Client: The target is a response regulatory domain-containing protein from Candidatus Falkowbacteria.

Target sequence: MKEKKKANVLLVDSDKISLMYYGEILKNYFTNIYKTENGQSAKGIISQLEDKQACFDLAIIYNKLDDMPGQEICQLVRAKNQKAKIITVTTNPFSYKIANARAEGFDNYLLKPVTVQKFLEVIRD

Starting minibinder: MSSKERAELFLKAFTEYGEKHFKERIEEAVKELGLSKEEAKKLIKKDMKEFYKDVYEIAENMAKED

Predicted complex (target, then binder):
């Protein structure tokens, strides 16, 4: 039995199908995965973890959430854990580059639809 | 819902999800890179095959979680 990491993982995407997909990939690697469908719910979960003196170590955030820019959630995660790995997800493979992600505070980006190999490469960097 | 029913819904949903996003990626390659549609399809072919393989593998594992 392989040991899963005890990292707290935040998934934020208005698309329930995307959340299910990321969850299925990640469940073999992490024990604490929190799925949220919008920025307001993500803020709530971040606050709940803070009340327990915990923070997120990994966050996967769609950059165009329905209620706020994903950048806003990125800033909140980073404020609680400067060492968090925060990855955005985008649908635009040719206009969105690593420089765009880093200017918005993310460490890297993924393109929908995400393959398992690329997901793992990005989160392990 | 049974694990097999969940896996069937997952497979259907993610086949459609892939079709949508790879269609968009083809359109962007035509627009941004000036490729023909056939050239754009060749450009994304490996990622597309990997994605559907991943979807099938996840669905198979999901169906076994009874």
């Amino acid at each position: 039995m392989k040991e899963k990491k005890k990292a707290n993982v935040l998934l934020v995407d208005s698309d329930k199908i995307s959340l299910m997909y990321y969850g299925e990939i990640l469940k073999n690697y992490f024990t604490n995965i929190y799925k949220t469908e919008n920025g307001q719910s993500a803020k709530g979960i971040i606050s709940q973890l803070e009340d327990k003196q915990a923070c997120f170590d990994l966050a996967i955030i769609y950059n165009k959430l329905d209620d706020m820019p994903g950048q806003e959630i990125c800033q909140l995660v980073r404020a609680k854990n400067q060492k968090a790995k925060i990855i955005t997800v985008t649908t635009n493979p040719f206009s969105y580059k690593i420089a765009n992600a880093r200017a918005e505070g993310f460490d890297n980006y993924l393109l929908k639809p995400v393959t398992v190999q690329k997901f793992l490469e990005v989160i392990r960097d | 819902m049974s694990s097999k029913e969940r896996a069937e819904l997952f497979l259907k949903a993610f086949t459609e999800y892939g079709e949508k996003h790879f269609k968009e990626r083809i359109e962007e390659a035509v627009k941004e890179l000036g490729l023909s549609k056939e050239e754009a399809k060749k450009l994304i072919k490996k990622d597309m095959k990997e994605f559907y393989k991943d979807v099938y593998e996840i669905a198979e594992n999901m169906a076994k979680e009874d």

Consultant: Every structure and outcome here is a prediction, with no measured affinity behind it.

Client: The first candidate is K20→R, on the binder's first helix, where the lysine has no lasting contact with the target. What happens?

Consultant: It scores level with the starting design, which remains the working design. The arginine only grazes target D15, probably too lightly for the opposite charges to matter.

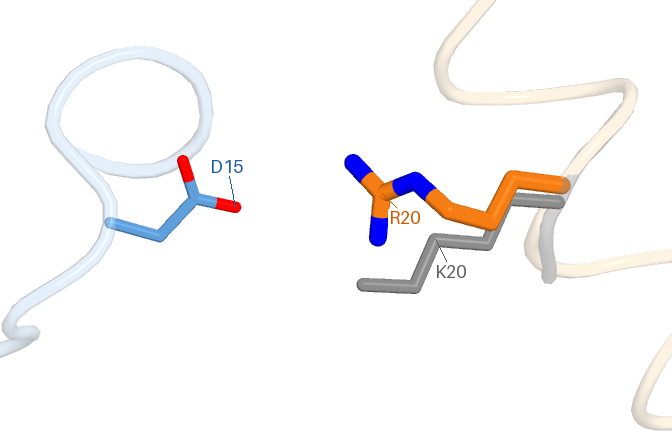
K20→R is shown near target D15, with the old side chain gray, the new one orange and the target blue. In every panel, a dashed line is a polar contact in that particular model; the text counts only contacts that most of the models share.

Client: On the second helix, I58 rests against target Y21 and E24. What about I58→L?

Consultant: Predicted affinity holds steady, so I58 stays. Leucine keeps the Y21 contact but loses E24, suggesting that either similarly sized aliphatic side chain will serve.

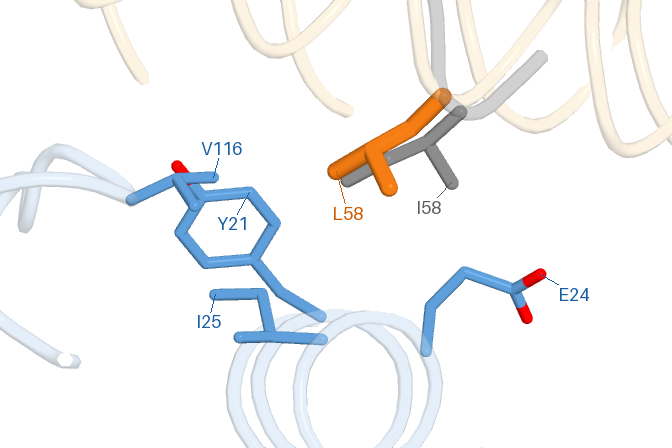
I58→L is shown with target Y21, E24, I25 and V116.

Client: Take F10→V, F14→Y, Y17→Q and R25→E together. F10 touches target M20, and F14 touches target I17, M20 and Y21. Y17 meets target I17 and P113 and hydrogen-bonds to S18, while R25 meets target P93 and bonds to the K112 backbone.

Consultant: That candidate falls far behind in the prediction, and no reliable bound arrangement emerges. Removing two aromatic rings and reversing a charge may disrupt too much of the first helix's binding face, but no single mutation can be blamed.

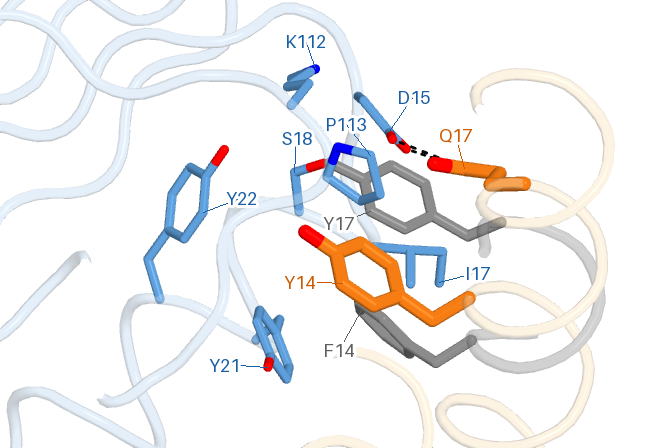
F14→Y and Y17→Q are shown with target residues including I17, S18, Y21 and P113.

Client: And A7→G, E28→N, A29→N and E32→Y? A7 is off the interface, E28 touches target P93 and F94, A29 touches F94, and E32 just brushes it.

Consultant: This set outperforms in silico and becomes the working design. N28 hydrogen-bonds to target T91, backbone included, and Y32 lies against target N92 and F94. N29 skims target P93, and G7 makes no contact. Binder E24 gains a bond to T91, while R25 loses its K112 bond. Neutral side chains may suit this uncharged loop better than glutamates, though the credit belongs to the group.

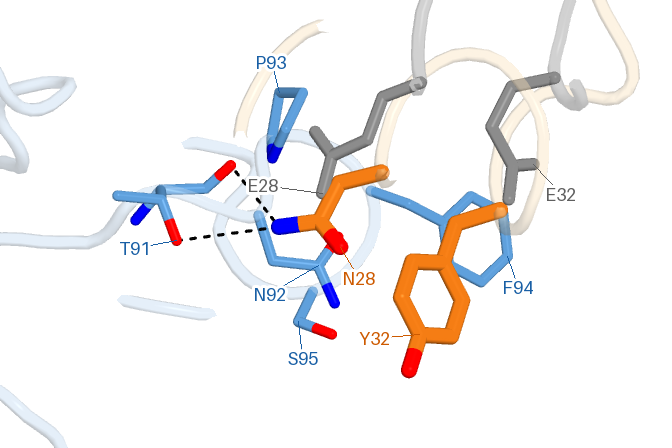
E28→N and E32→Y are shown beside the target loop from T91 to S95.

Client: What if that tyrosine, against target N92 and F94, changes through Y32→L?

Consultant: The two score alike, and Y32 is kept. Leucine covers target P93 and F94, so a hydrophobic surface beside F94 seems sufficient, with or without a ring.

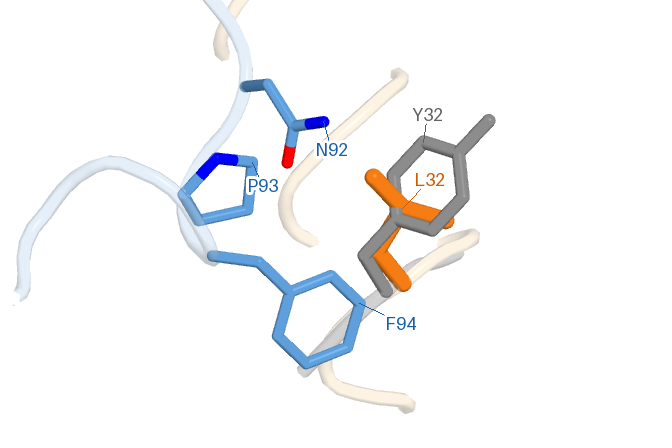
Y32→L is shown with target N92, P93 and F94.

Client: E50, on the second helix, leans on target T115. How does E50→V do?

Consultant: Predicted affinity is essentially unchanged, and E50 remains. Valine touches T115 too, which suggests the charge contributes little.

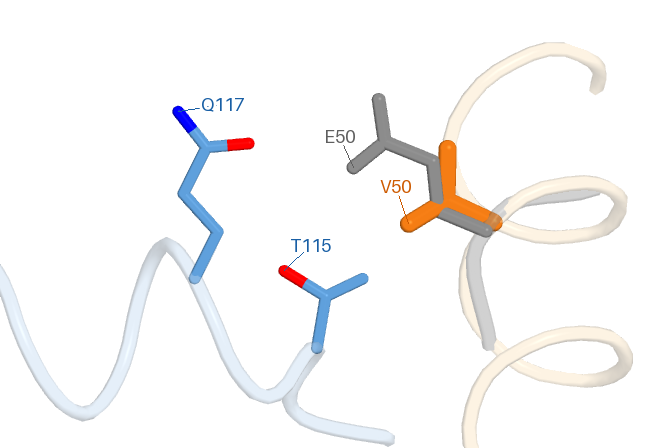
E50→V is shown with target T115 and Q117.

Client: Consider Y17→F, E24→Y, L33→Y and D54→K. Y17 touches target I17, K112 and P113 and bonds to S18. Binder E24 bonds to target T91, L33 touches target F94, and D54 bonds to the target's V116 backbone.

Consultant: It is a draw in the prediction, so none is adopted. F17 still touches S18 but cannot hydrogen-bond, Y24 and Y33 keep their neighbors, and K54 lies along target I25 and V116. N28 loses its T91 bonds as R25 gains backbone bonds from target L111 to P113. Gains and losses may cancel.

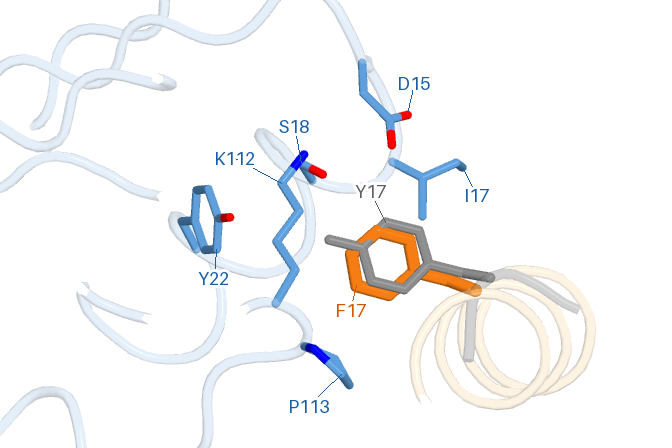
Y17→F is shown with target residues including I17, S18, K112 and P113.

Client: What about E24→L alone, replacing the binder glutamate that bonds to target T91?

Consultant: It comes out ahead in the prediction and joins the working design. Leucine sits against T91 without a hydrogen bond. R25 now bonds to the backbone of target L111, K112 and P113, while N28 keeps only its backbone bond to T91. Sparing a charge from partial burial may help, as may the repositioned arginine.

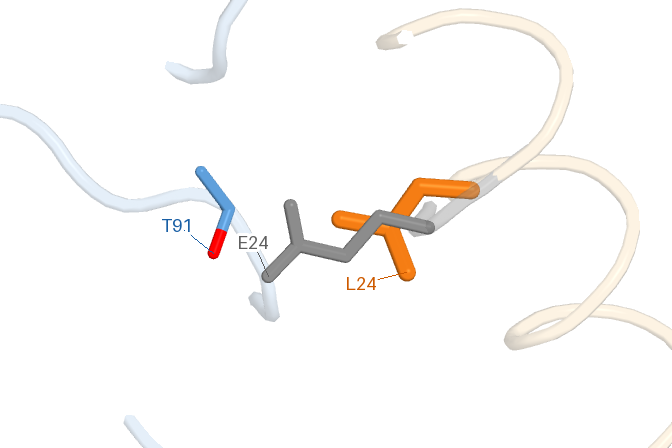
E24→L is shown beside target T91.

Client: Next come R25→V, E50→H, D54→F and E65→A. R25 has those backbone bonds, E50 touches target T115, D54 bonds to the target's V116 backbone, and E65, in the binder's tail, forms a salt bridge with target K27.

Consultant: Predicted affinity decreases. V25 merely touches target L111, and A65 contacts nothing on the target. H50 bonds to target Q117, and F54 spreads over target Y21, E24, I25 and V116. These additions apparently fail to repay the lost backbone bonds and salt bridge, whose separate costs are unknown.

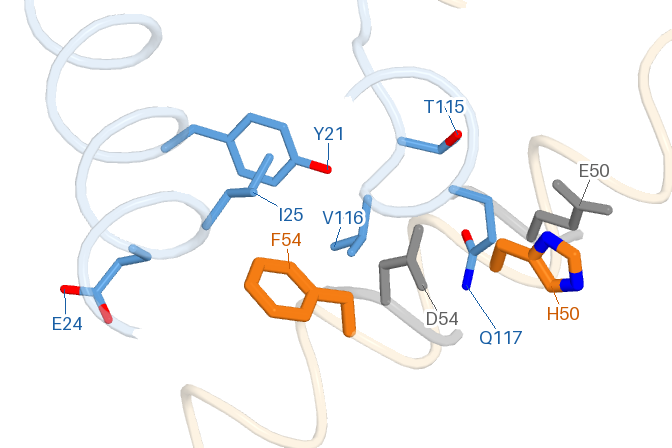
D54→F and E50→H are shown with target residues including Y21, I25, V116 and Q117.

Client: I58 currently touches target E24. How does I58→Y fare?

Consultant: It is a much poorer predicted binder. The tyrosine meets target V116 instead, and the binder shifts: Y17 loses its bond to target S18, and R25 its bonds to target L111 and K112. Since leucine is tolerated, the ring is probably too bulky for the original fit.

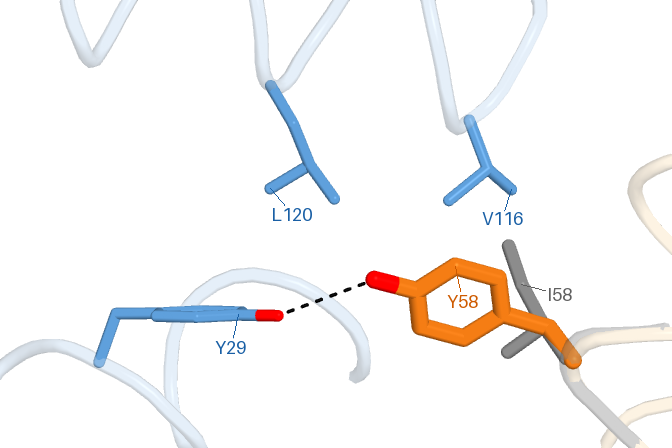
I58→Y is shown with target Y29, V116 and L120, the old binder overlaid on the new pose.

Client: Suppose we combine Y17→R, H21→Y, F22→E and R25→K. Y17 touches target I17, S18 and P113, H21 touches target K112 and P113, F22 touches P113, and R25 bonds to the backbone there.

Consultant: The combination scores below the working design. R17 forms a salt bridge with target D15, and the tyrosine at 21 keeps the histidine's contacts. However, E22 leaves the interface and K25 scarcely reaches P113. A looser hold around that proline plausibly outweighs the new charge pair.

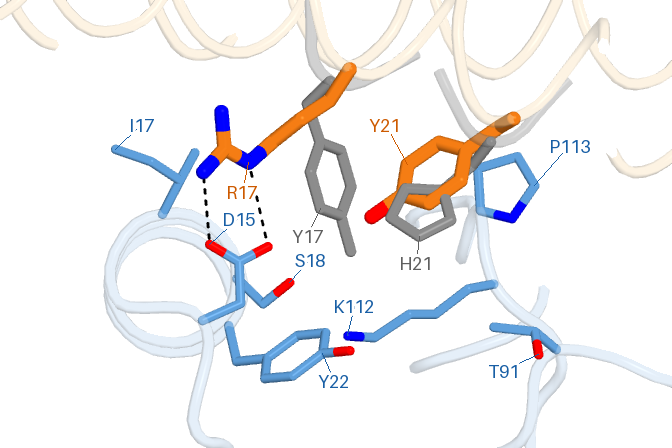
Y17→R and H21→Y are shown with target residues including D15, I17, K112 and P113.

Client: And R25→Q by itself? The arginine bonds to the backbone of target L111, K112 and P113, and sits near the like charge of target K118.

Consultant: It scores about the same, and R25 stays. Glutamine keeps the L111 contact and the K112 bond, so the positive charge seems optional. Relief from K118 repulsion might offset the lost bonds.

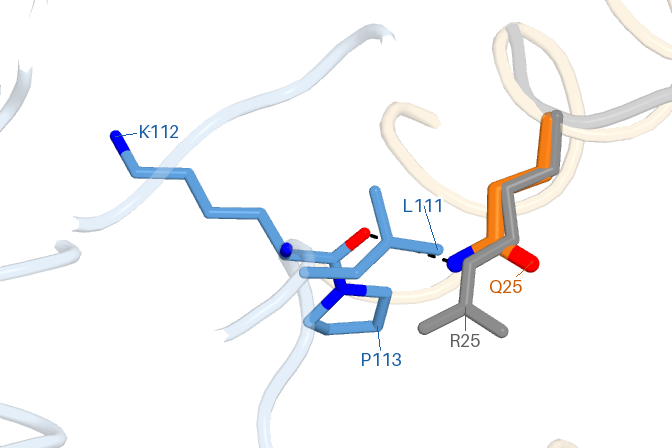
R25→Q is shown with target L111, K112 and P113.

Client: What of F14→L, Y17→N, H21→D and I58→Y? F14 covers target I17, M20 and Y21, Y17 meets target I17, S18 and P113, H21 meets target K112 and P113, and I58 meets target E24.

Consultant: This candidate underperforms in silico. L14 touches only target Y21, N17 bonds to target D15, and Y58 meets target I25. D21 keeps its neighbors but brings a negative charge close to D15. That repulsion, the missing ring at 17 and the tyrosine already unfavorable at 58 could each contribute.

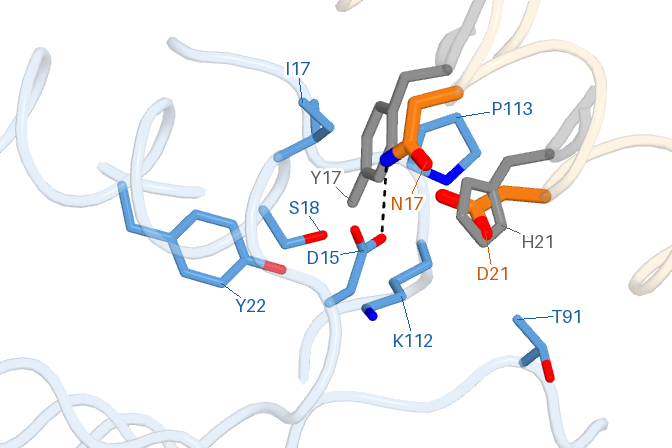
Y17→N and H21→D are shown with target residues including D15, I17, K112 and P113.

Client: How about L24→H, N29→W, F51→L and M62→H? L24 touches target T91, N29 brushes target F94, F51 lies against target Y21 and P113, and M62 meets target E24.

Consultant: They come out behind in the prediction. H24 stays on T91, W29 rests on F94, L51 adds target T115, and H62 bonds to target E24. Y17 trades its bond to target S18 for one to the V114 backbone, hinting at a shifted fit, but the contacts do not clearly explain the decline.

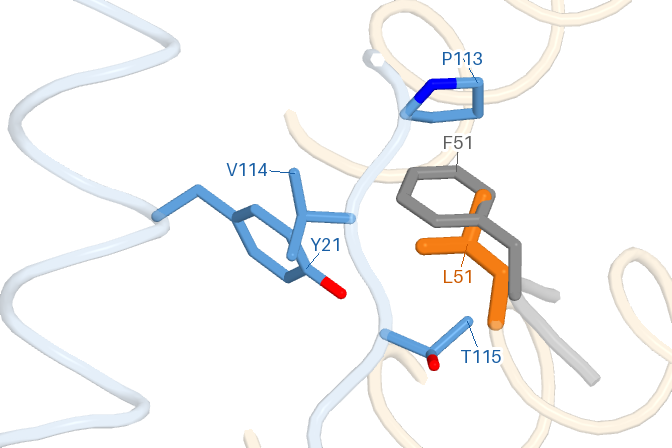
F51→L is shown with target Y21, P113, V114 and T115.

Client: F22 sits against target P113. What does adding a hydroxyl, F22→Y, do?

Consultant: It makes a poorer predicted binder. The tyrosine loses P113, as does Y17, and R25 gives up its bonds to target L111 and P113. Like the earlier glutamate, it fails to hold the proline, suggesting that this spot prefers a wholly nonpolar side chain.

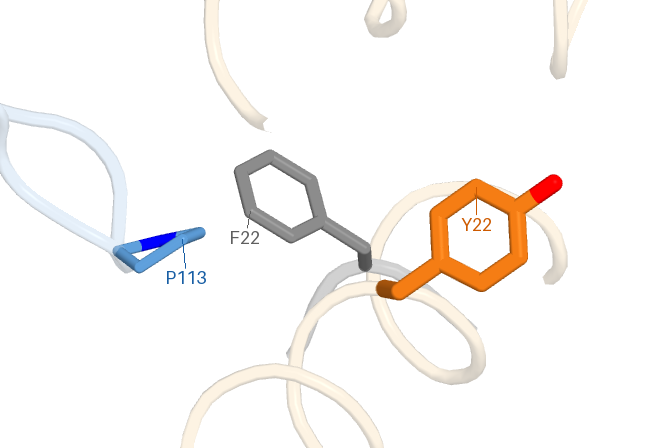
F22→Y is shown beside target P113.

Client: And F14→V, where the phenylalanine spans target I17, M20 and Y21?

Consultant: Predicted affinity increases sharply, and V14 enters the working design. Valine itself touches only Y21, but F10 now reaches Y21 too, and Y17 reaches target D15. The smaller residue may let the neighboring rings settle against the target. The earlier tyrosine and leucine came with other mutations, so neither tests size cleanly.

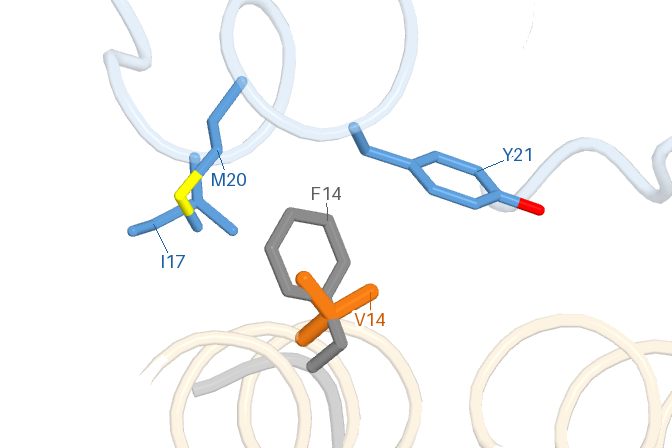
F14→V is shown with target I17, M20 and Y21.

Client: Y52, on the second helix, has no persistent target contact. What about Y52→F?

Consultant: The prediction hardly moves, and Y52 is retained. Phenylalanine also stays clear of the target. N28 loses its bond to the target's T91 backbone, at no evident cost.

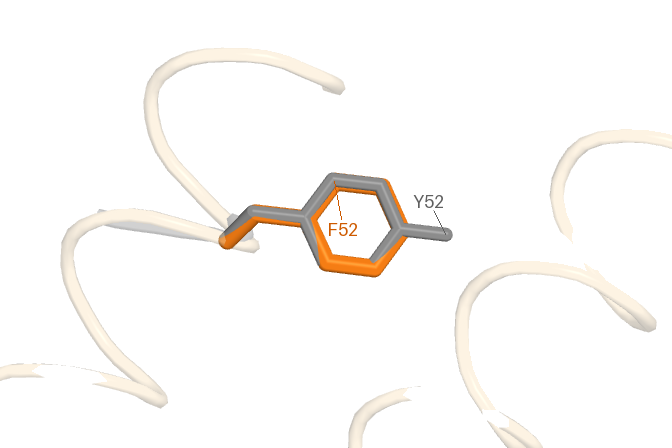
Y52→F is shown, with no target residue close enough to draw.

Client: F10 lies across target M20, Y21 and E24. How does F10→I compare?

Consultant: It scores far below the working design. Isoleucine keeps M20 and E24 but misses Y21, while Y17 loses packing against target S18 and N28 its bond to target T91. The ring's reach and flat face seem necessary here, consistent with the earlier set containing valine at 10.

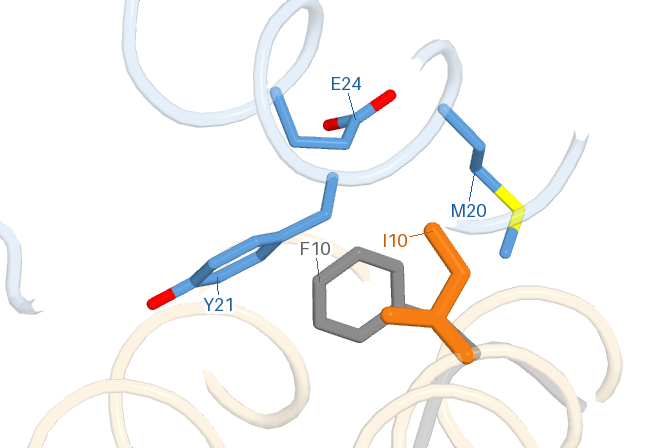
F10→I is shown with target M20, Y21 and E24.

Client: Which design is best overall?

Consultant: The one carrying A7→G, F14→V, E24→L, E28→N, A29→N and E32→Y. It is a far better predicted binder than the start, with a confidently modelled interface.

Final sequence: MSSKERGELFLKAVTEYGEKHFKLRIENNVKYLGLSKEEAKKLIKKDMKEFYKDVYEIAENMAKED

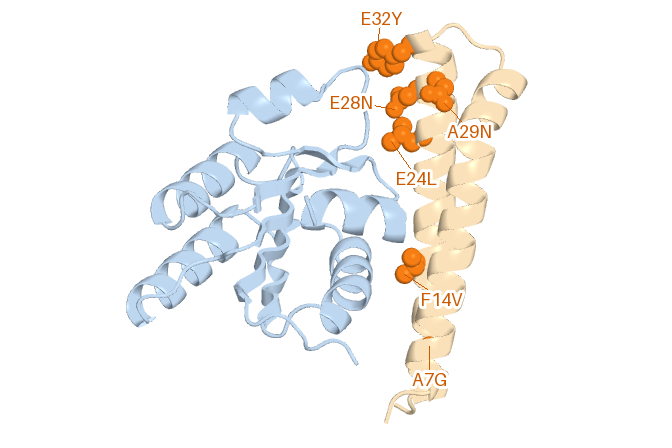
The final complex is shown with the target pale blue, the binder pale orange and the changed side chains as orange spheres.

Client: What does this target want from a binder?

Consultant: Against the target helix bearing M20 and Y21, the predictions favor aromatic F10 beside small V14, with a medium aliphatic residue at 58. They favor a ring at 17 near target I17 and S18, and nonpolar F22 against target P113, which H21 and F51 also touch. Arginine or glutamine at 25 supplies hydrogen bonding to the target backbone around K112.

Along the target's T91 to F94 loop, they favor leucine over glutamate at 24 and tyrosine or leucine at 32, with N28 supported only as part of a group. D54 and E65 add polar contacts never tested singly, while positions 20, 50 and 52 tolerate the single swaps tried. The predictions argue against trading the ring at 10 for a branched side chain, adding a polar group at 22, or putting a bulky ring at 14 or 58.